Q: What chemical problem does this site pose?

A: The target, sulfurtransferase complex subunit TusD from an unclassified Methylomonas, presents a leucine-rich helix beside strands and loops with polar backbone groups. A binder has to cover greasy surface while accommodating that polar edge. All structures and binding outcomes here are computed, not measured.

Q: These are the starting sequences.

Target: MKYAIQVNAAPYASNAGLVAHRFILAALRENHRIAQVFFYREGIQHAFRHALPPDDETNLNAMWPQLAREFGIDLVVCISAAQRRGLLCEDEARRQGLADNQLADGFRIAGLGQWLEASLKADRCLVFG

Binder, 63 residues: DNYPKVYELKDGSKVKVEIKDGKVIITHTDKDGKVTITTYTIPEGEKVDIRKVEQFIYINFMN

Computed backbone of the complex, before any changes:
């Protein structure tokens, strides 16, 4: 089965990201496929490179790049939600005169068209958050 | 099911959904009149699942 996954809540605001990550690992273990993981609304907070949770919390921001590297999962951040909240791709950061790319490794920024395609091609769409 | 469909949103924006010419076309007009168009080309010989299109609208525009 091929899943499309949307994550809508910040890592510090709910368990949605953790539950989504656990579901993805379970699905991959059962030989299912992940068409895309789309980070929307406050979910874009998962894609900040320099997020530092308290020592007593799971660092979900570090877990997503590893998932992308290990399994080749397409991690997409909504462009309008990201830019509104200060998360820019390298090209846009440079255009604004900023020295640092805050987008974590393994994420890409794209519009709803990428999510529409993934949603319609997947067998199931699941929303966490 | 009649297309195009227009959804009037709580924030004063609207979403128009068209399924024509082998494409799903979603037009969002915000309350200030800014238009964003999202398009999916349906692969030849395939049908689009209308429930997935409506779910997409609900998930991404009605919350």

Do T38Y and K52Y cost any binding to the target?

A: Yes, predicted binding falls sharply, and no reliable pose emerges. Binder Thr38, on the fourth strand, lies against target Leu112 and Leu116. Lys52, on the binder's helix, touches target Leu120 and hydrogen-bonds to the Ala122 backbone. Either tyrosine may be too bulky. The starting sequence remains the working design.

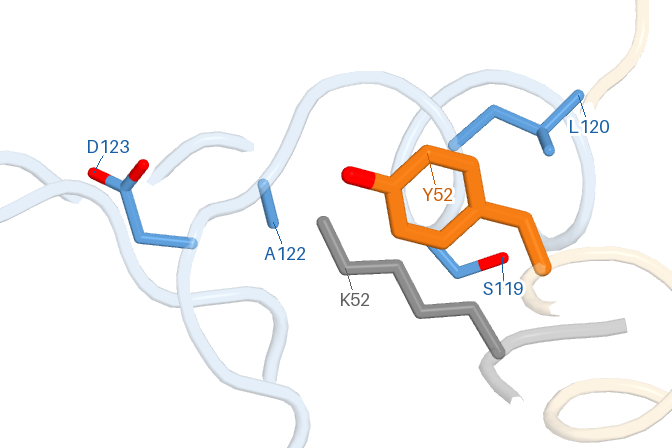
K52Y near target Leu120 and Ala122, with the old side chain gray, the new one orange and target residues blue. Each close-up shows one of several predicted models, with close polar atoms joined by dashes; the description keeps to bonds found in a majority of the models.

Q: Claim: a mutant with T38V, T39E, K47T and F61Y binds about as well as the working design. True or false?

A: False; it is predicted to bind better and becomes the working design. Val38 trades a hydroxyl for a methyl, plausibly suiting the greasy helix, and meets target Leu112 and Gly113. Position 39 still grazes target Leu116, loop position 47 stays clear, and Tyr61 touches Leu112 less than phenylalanine does. No single edit can take the credit.

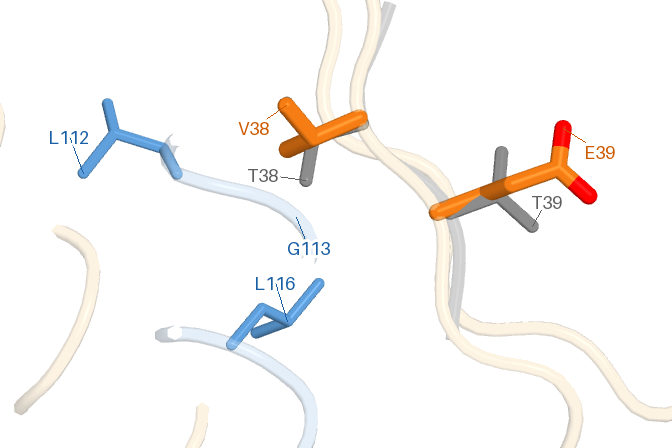
T38V and T39E beside target Leu112, Gly113 and Leu116.

Q: Is a mutant with E39K and I59S a stronger binder?

A: No, it is predicted to be weaker and is dropped. Position 39 stays peripheral. Ile59, on the binder's helix, rests on target Val127 and makes a backbone hydrogen bond to Arg41, whereas serine only brushes them. Lost hydrophobic cover may be responsible.

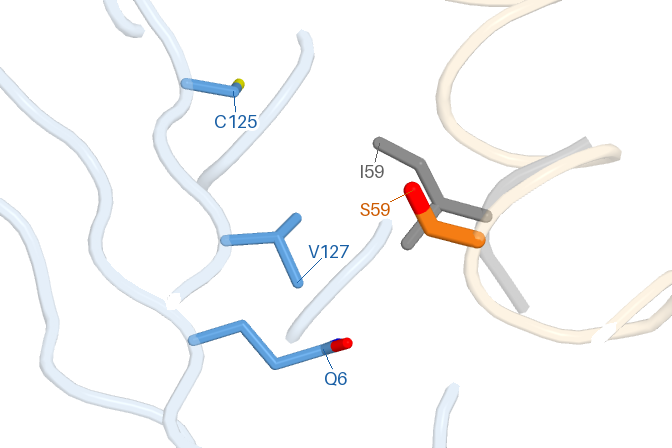
I59S near target Gln6, Cys125 and Val127.

Q: Do Y40F, T41E, F56K and N60E weaken or strengthen the grip?

A: They greatly weaken the predicted grip, leaving no dependable pose. On the fourth strand, binder Thr41 makes no lasting contact, but Tyr40 spans target Leu116, Glu117, Leu120 and Lys121. On the binder's helix, Phe56 covers target Trp115 and Leu116, while Asn60 hydrogen-bonds to Gln6 and Trp115. Burying charges there is probably costly.

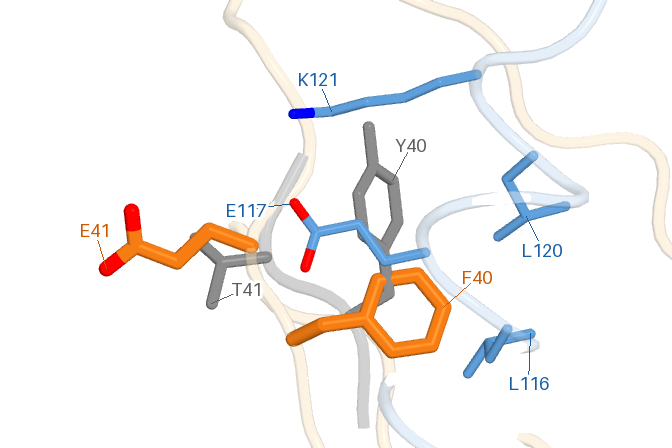
Y40F and T41E, overlaid on the earlier pose, by target Leu116, Glu117, Leu120 and Lys121.

Q: Would D1S, T36S and Q55R make a stronger or a weaker candidate?

A: Stronger, the prediction suggests, and this becomes the working design. Positions 1 and 36 keep clear of the target. On the binder's helix, Gln55 only skims target Cys125, while the longer arginine hydrogen-bonds to its backbone. That is the likeliest source of the gain, though it is not isolated.

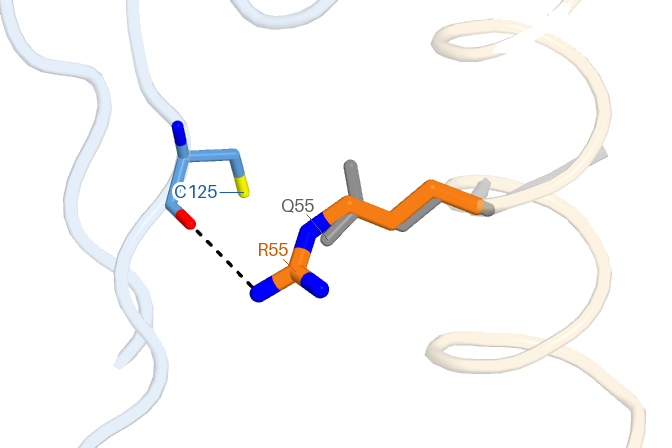
Q55R beside target Cys125.

Q: Should Y40F, V53F and R55Y count as a gain of binding?

A: No, the modelled loss is large, with no trustworthy pose. The edits remove the binder's Tyr40 hydroxyl and the arginine that bonds to target Cys125. They also put a bulky ring at helix position 53, where valine just reaches target Leu120. Any of these could matter.

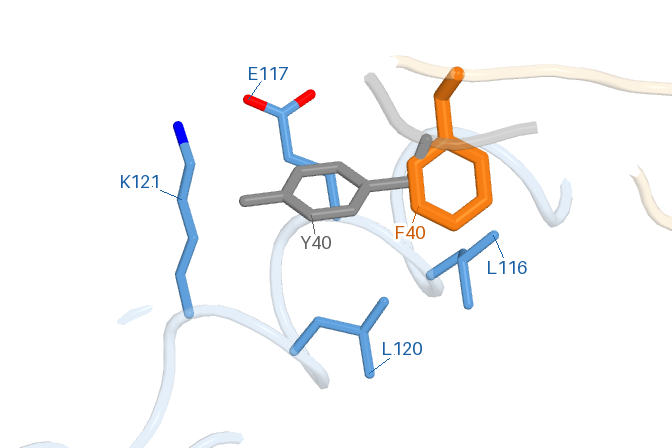
Y40F, overlaid on the earlier pose, by target Leu116, Glu117, Leu120 and Lys121.

Q: Is there a cost to V53I and N60V?

A: Yes, predicted binding declines, so neither is kept. The binder adopts a different pose, with Ile53 out of contact and Val60 against target Val19 and Phe23. Valine cannot reproduce asparagine's side-chain hydrogen bonds to target Gln6 and Trp115, which may help set the original orientation.

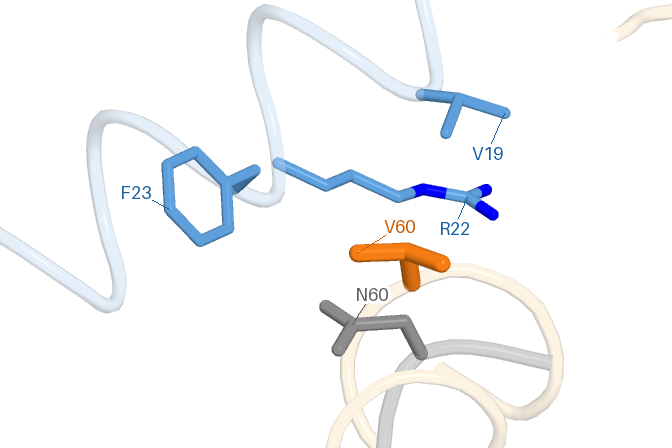
N60V near target Val19, Arg22 and Phe23, with the old binder overlaid on the new pose.

Q: Claim: E8F, Y40F and F56K leave binding about equal. True or false?

A: False; predicted binding is far worse, and the pose is uncertain. Binder Glu8, on the first strand, has no stable target contact. Suspicion falls on the missing Tyr40 hydroxyl and on lysine replacing the ring that covers target Trp115, Leu116 and Ser119.

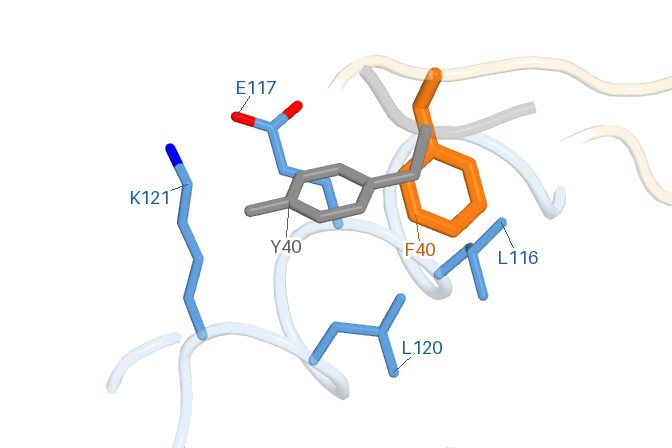
Y40F, superimposed on the earlier pose, beside target Leu116, Glu117, Leu120 and Lys121.

Q: Does a mutant with D32K, K52I, F56K and N60E bind more strongly?

A: No, it is predicted to be much weaker and finds no convincing pose. Binder Asp32 sits in a loop without target contacts. Isoleucine cannot make Lys52's hydrogen bond to target Ala122, and positions 56 and 60 again bring charge toward target Trp115, probably an unwelcome setting.

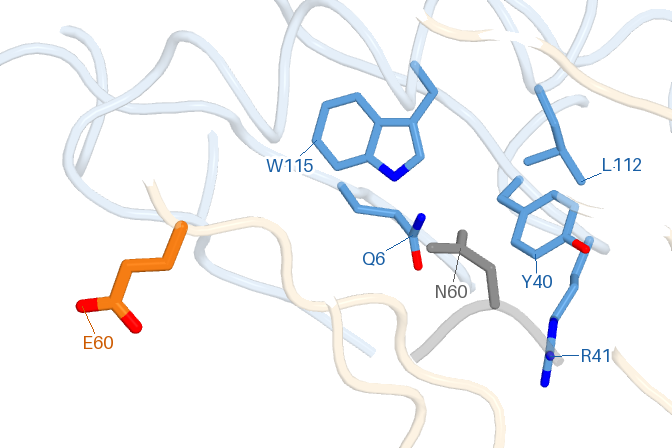
N60E, overlaid on the earlier pose, among target Gln6, Tyr40, Arg41, Leu112 and Trp115.

Q: Do V24L and N63L loosen or tighten the grip?

A: They tighten the predicted grip, giving a new working design. Leu24, on the third strand, grazes target Leu116 as well as Leu120. Terminal position 63 keeps its backbone hydrogen bond to target Arg41. Elsewhere, binder Arg55 shifts its hydrogen bond from the target's Cys125 backbone to Ser119, Phe56 trades Ser119 for Leu112, and Val48 leaves Leu120. The benefit may lie in this resettling.

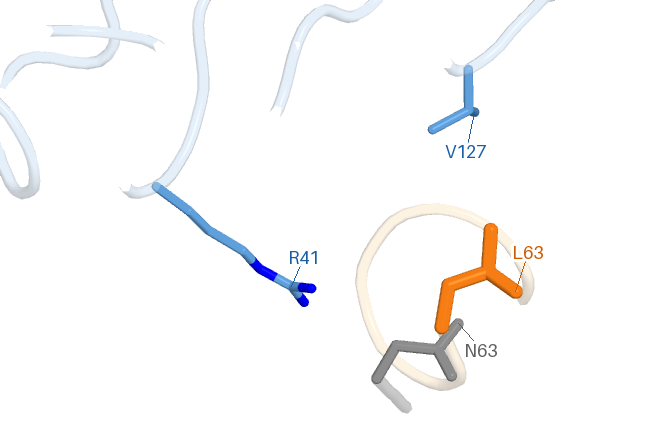
N63L near target Arg41 and Val127.

Q: Would E39D, K52L, R55K and I59V yield a stronger or a weaker candidate?

A: Much weaker, by prediction, with no settled pose. In the working design, Lys52 hydrogen-bonds to the target backbone at Leu120 and Ala122, and Arg55 at Ser119, Ala122 and Asp123. Leucine has no side-chain donor, and lysine probably cannot span what arginine does. The other edits shorten peripheral Glu39 and the residue covering target Val127.

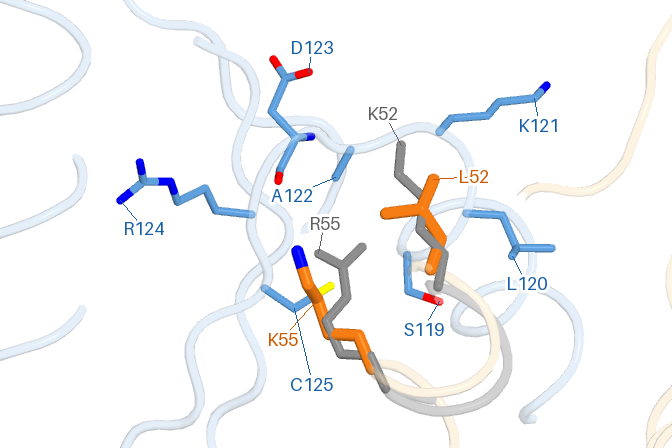
R55K and K52L along target Ser119 through Cys125.

Q: Are R55Q and F56I a gain-of-binding pair?

A: No, predicted binding drops steeply. Gln55 merely brushes target Cys125, without arginine's hydrogen bonds. Ile56 keeps target Leu116 but exchanges Leu112 and Trp115 for Ser119 and Leu120. New bonds from binder Lys52 and Asn60 apparently do not compensate.

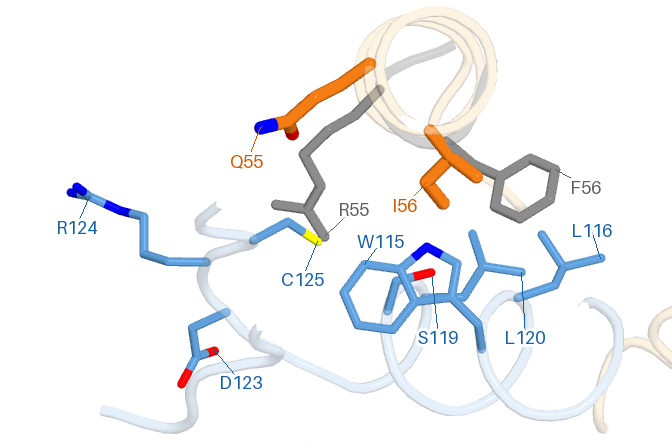
F56I and R55Q near target Trp115, Leu116, Ser119, Leu120 and Cys125.

Q: Do V53I, R55H and Y61Q cost anything?

A: Yes, a great deal of predicted binding, and the pose is unresolved. Binder Val53 and Tyr61 make only glancing contact with target Leu120 and Leu112, respectively. The likelier cause is histidine, which lacks Arg55's reach toward the target backbone.

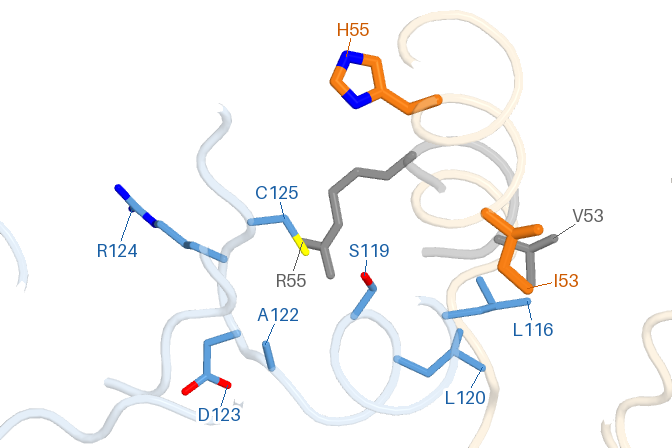
R55H and V53I near target Leu116, Ser119, Leu120, Ala122 and Asp123.

Q: Claim: K34R, E39F and K52F make little difference to binding. True or false?

A: False; the mutant is predicted to bind far worse, with no credible pose. Binder Lys34 makes no sustained contact, and Glu39 skims target Gly113 and Leu116. Phenylalanine at 52 cannot hydrogen-bond through its ring to target Leu120 and Ala122, a plausible explanation.

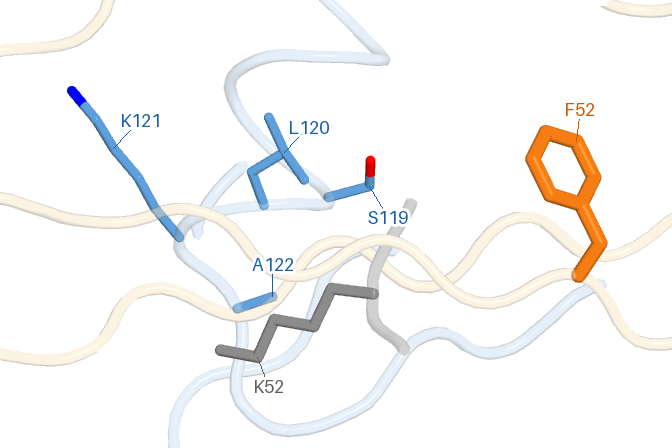
K52F, overlaid on the earlier pose, beside target Ser119 through Ala122.

Q: Is a mutant with Y40R and R55I stronger?

A: No, it is modelled as far weaker. Binder Arg40 gains a salt bridge to target Glu117 but gives up Leu116. Ile55 makes no lasting contact, and binder Phe56 loses target Leu112. One ion pair seems a poor exchange for that packing and Arg55's hydrogen bonds.

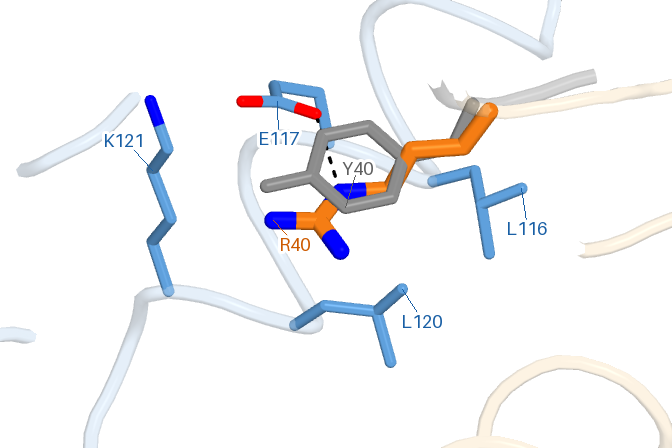
Y40R beside target Leu116, Glu117, Leu120 and Lys121.

Q: Do F56L and L63F weaken or strengthen the hold?

A: They weaken the predicted hold severely, and no clear pose remains. Leucine may be too small to replace Phe56 across target Leu112, Trp115 and Leu116. Position 63 bonds to target Arg41 through its backbone, though a ring there could still interfere.

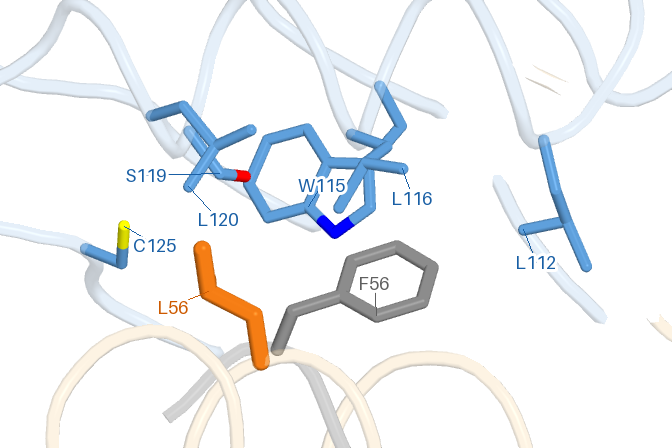
F56L among target Leu112, Trp115, Leu116, Ser119 and Leu120.

Q: Would I26M and Y40F give a stronger or a weaker candidate?

A: A far weaker one, the prediction indicates. Yet Met26, on the third strand, still meets target Leu116, and Phe40 keeps tyrosine's partners while adding Lys121. The contacts do not explain the loss.

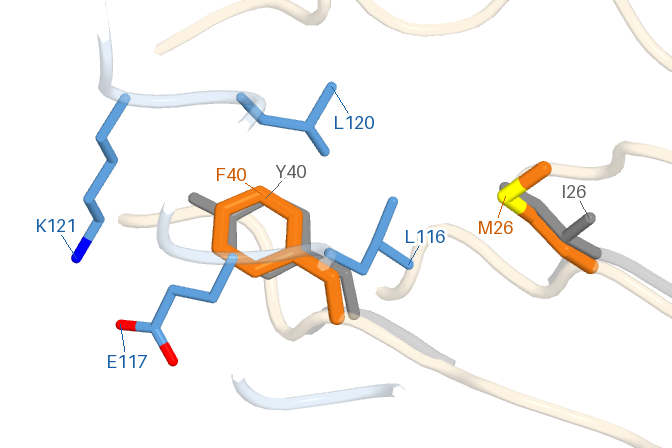
Y40F and I26M beside target Leu116, Glu117, Leu120 and Lys121.

Q: Should Y40Q, F56L and I59G be considered a gain?

A: No, the computed loss is large, and the binder cannot be placed reliably. Both rings flanking target Leu116 disappear, along with the side chain on Val127, presumably stripping away hydrophobic cover. Glycine may also destabilize the binder's helix.

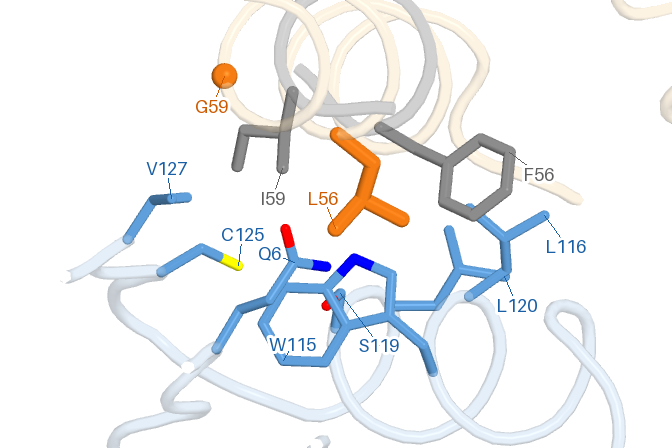
F56L and I59G near target Trp115, Leu116, Leu120 and Val127.

Q: Which design is best overall?

A: The one carrying T38V, T39E, K47T, F61Y, D1S, T36S, Q55R, V24L and N63L. Its predicted binding is far better than the start's, with a confidently modelled interface.

Final sequence: SNYPKVYELKDGSKVKVEIKDGKLIITHTDKDGKVSIVEYTIPEGETVDIRKVERFIYINYML

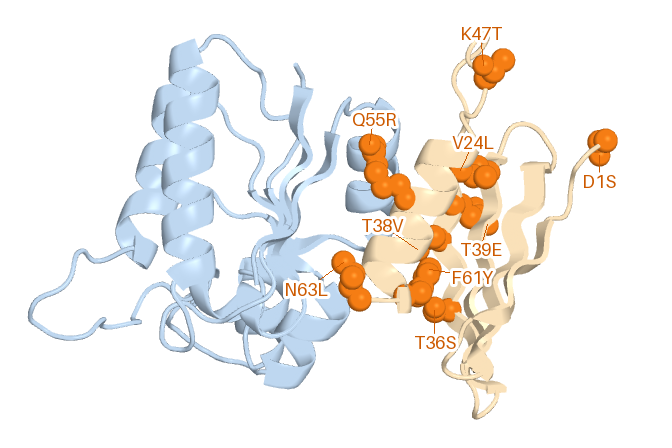
The final complex, with the target pale blue, the binder pale orange and side chains that differ from the start as orange spheres.

Q: What does this target want from a binder?

A: The predictions favor hydrophobic cover over the target's helix: binder Ile26 and Val38, with aromatic Tyr40 and Phe56, surround target Leu116 and reach toward Leu112, Trp115 and Leu120. Binder Ile59 covers target Val127.

At the polar edge they favor long hydrogen-bond donors, binder Lys52 and Arg55, engaging the target backbone between Ser119 and Asp123. Binder Asn60 supplies a neutral amide for target Gln6, and Leu63's backbone meets Arg41.

They disfavor nonpolar or shorter replacements for those donors, charge at binder positions 56 and 60, shrinking 56 or 59, and replacing Tyr40, even with phenylalanine. Because edits always come in groups, each single-position preference remains an inference.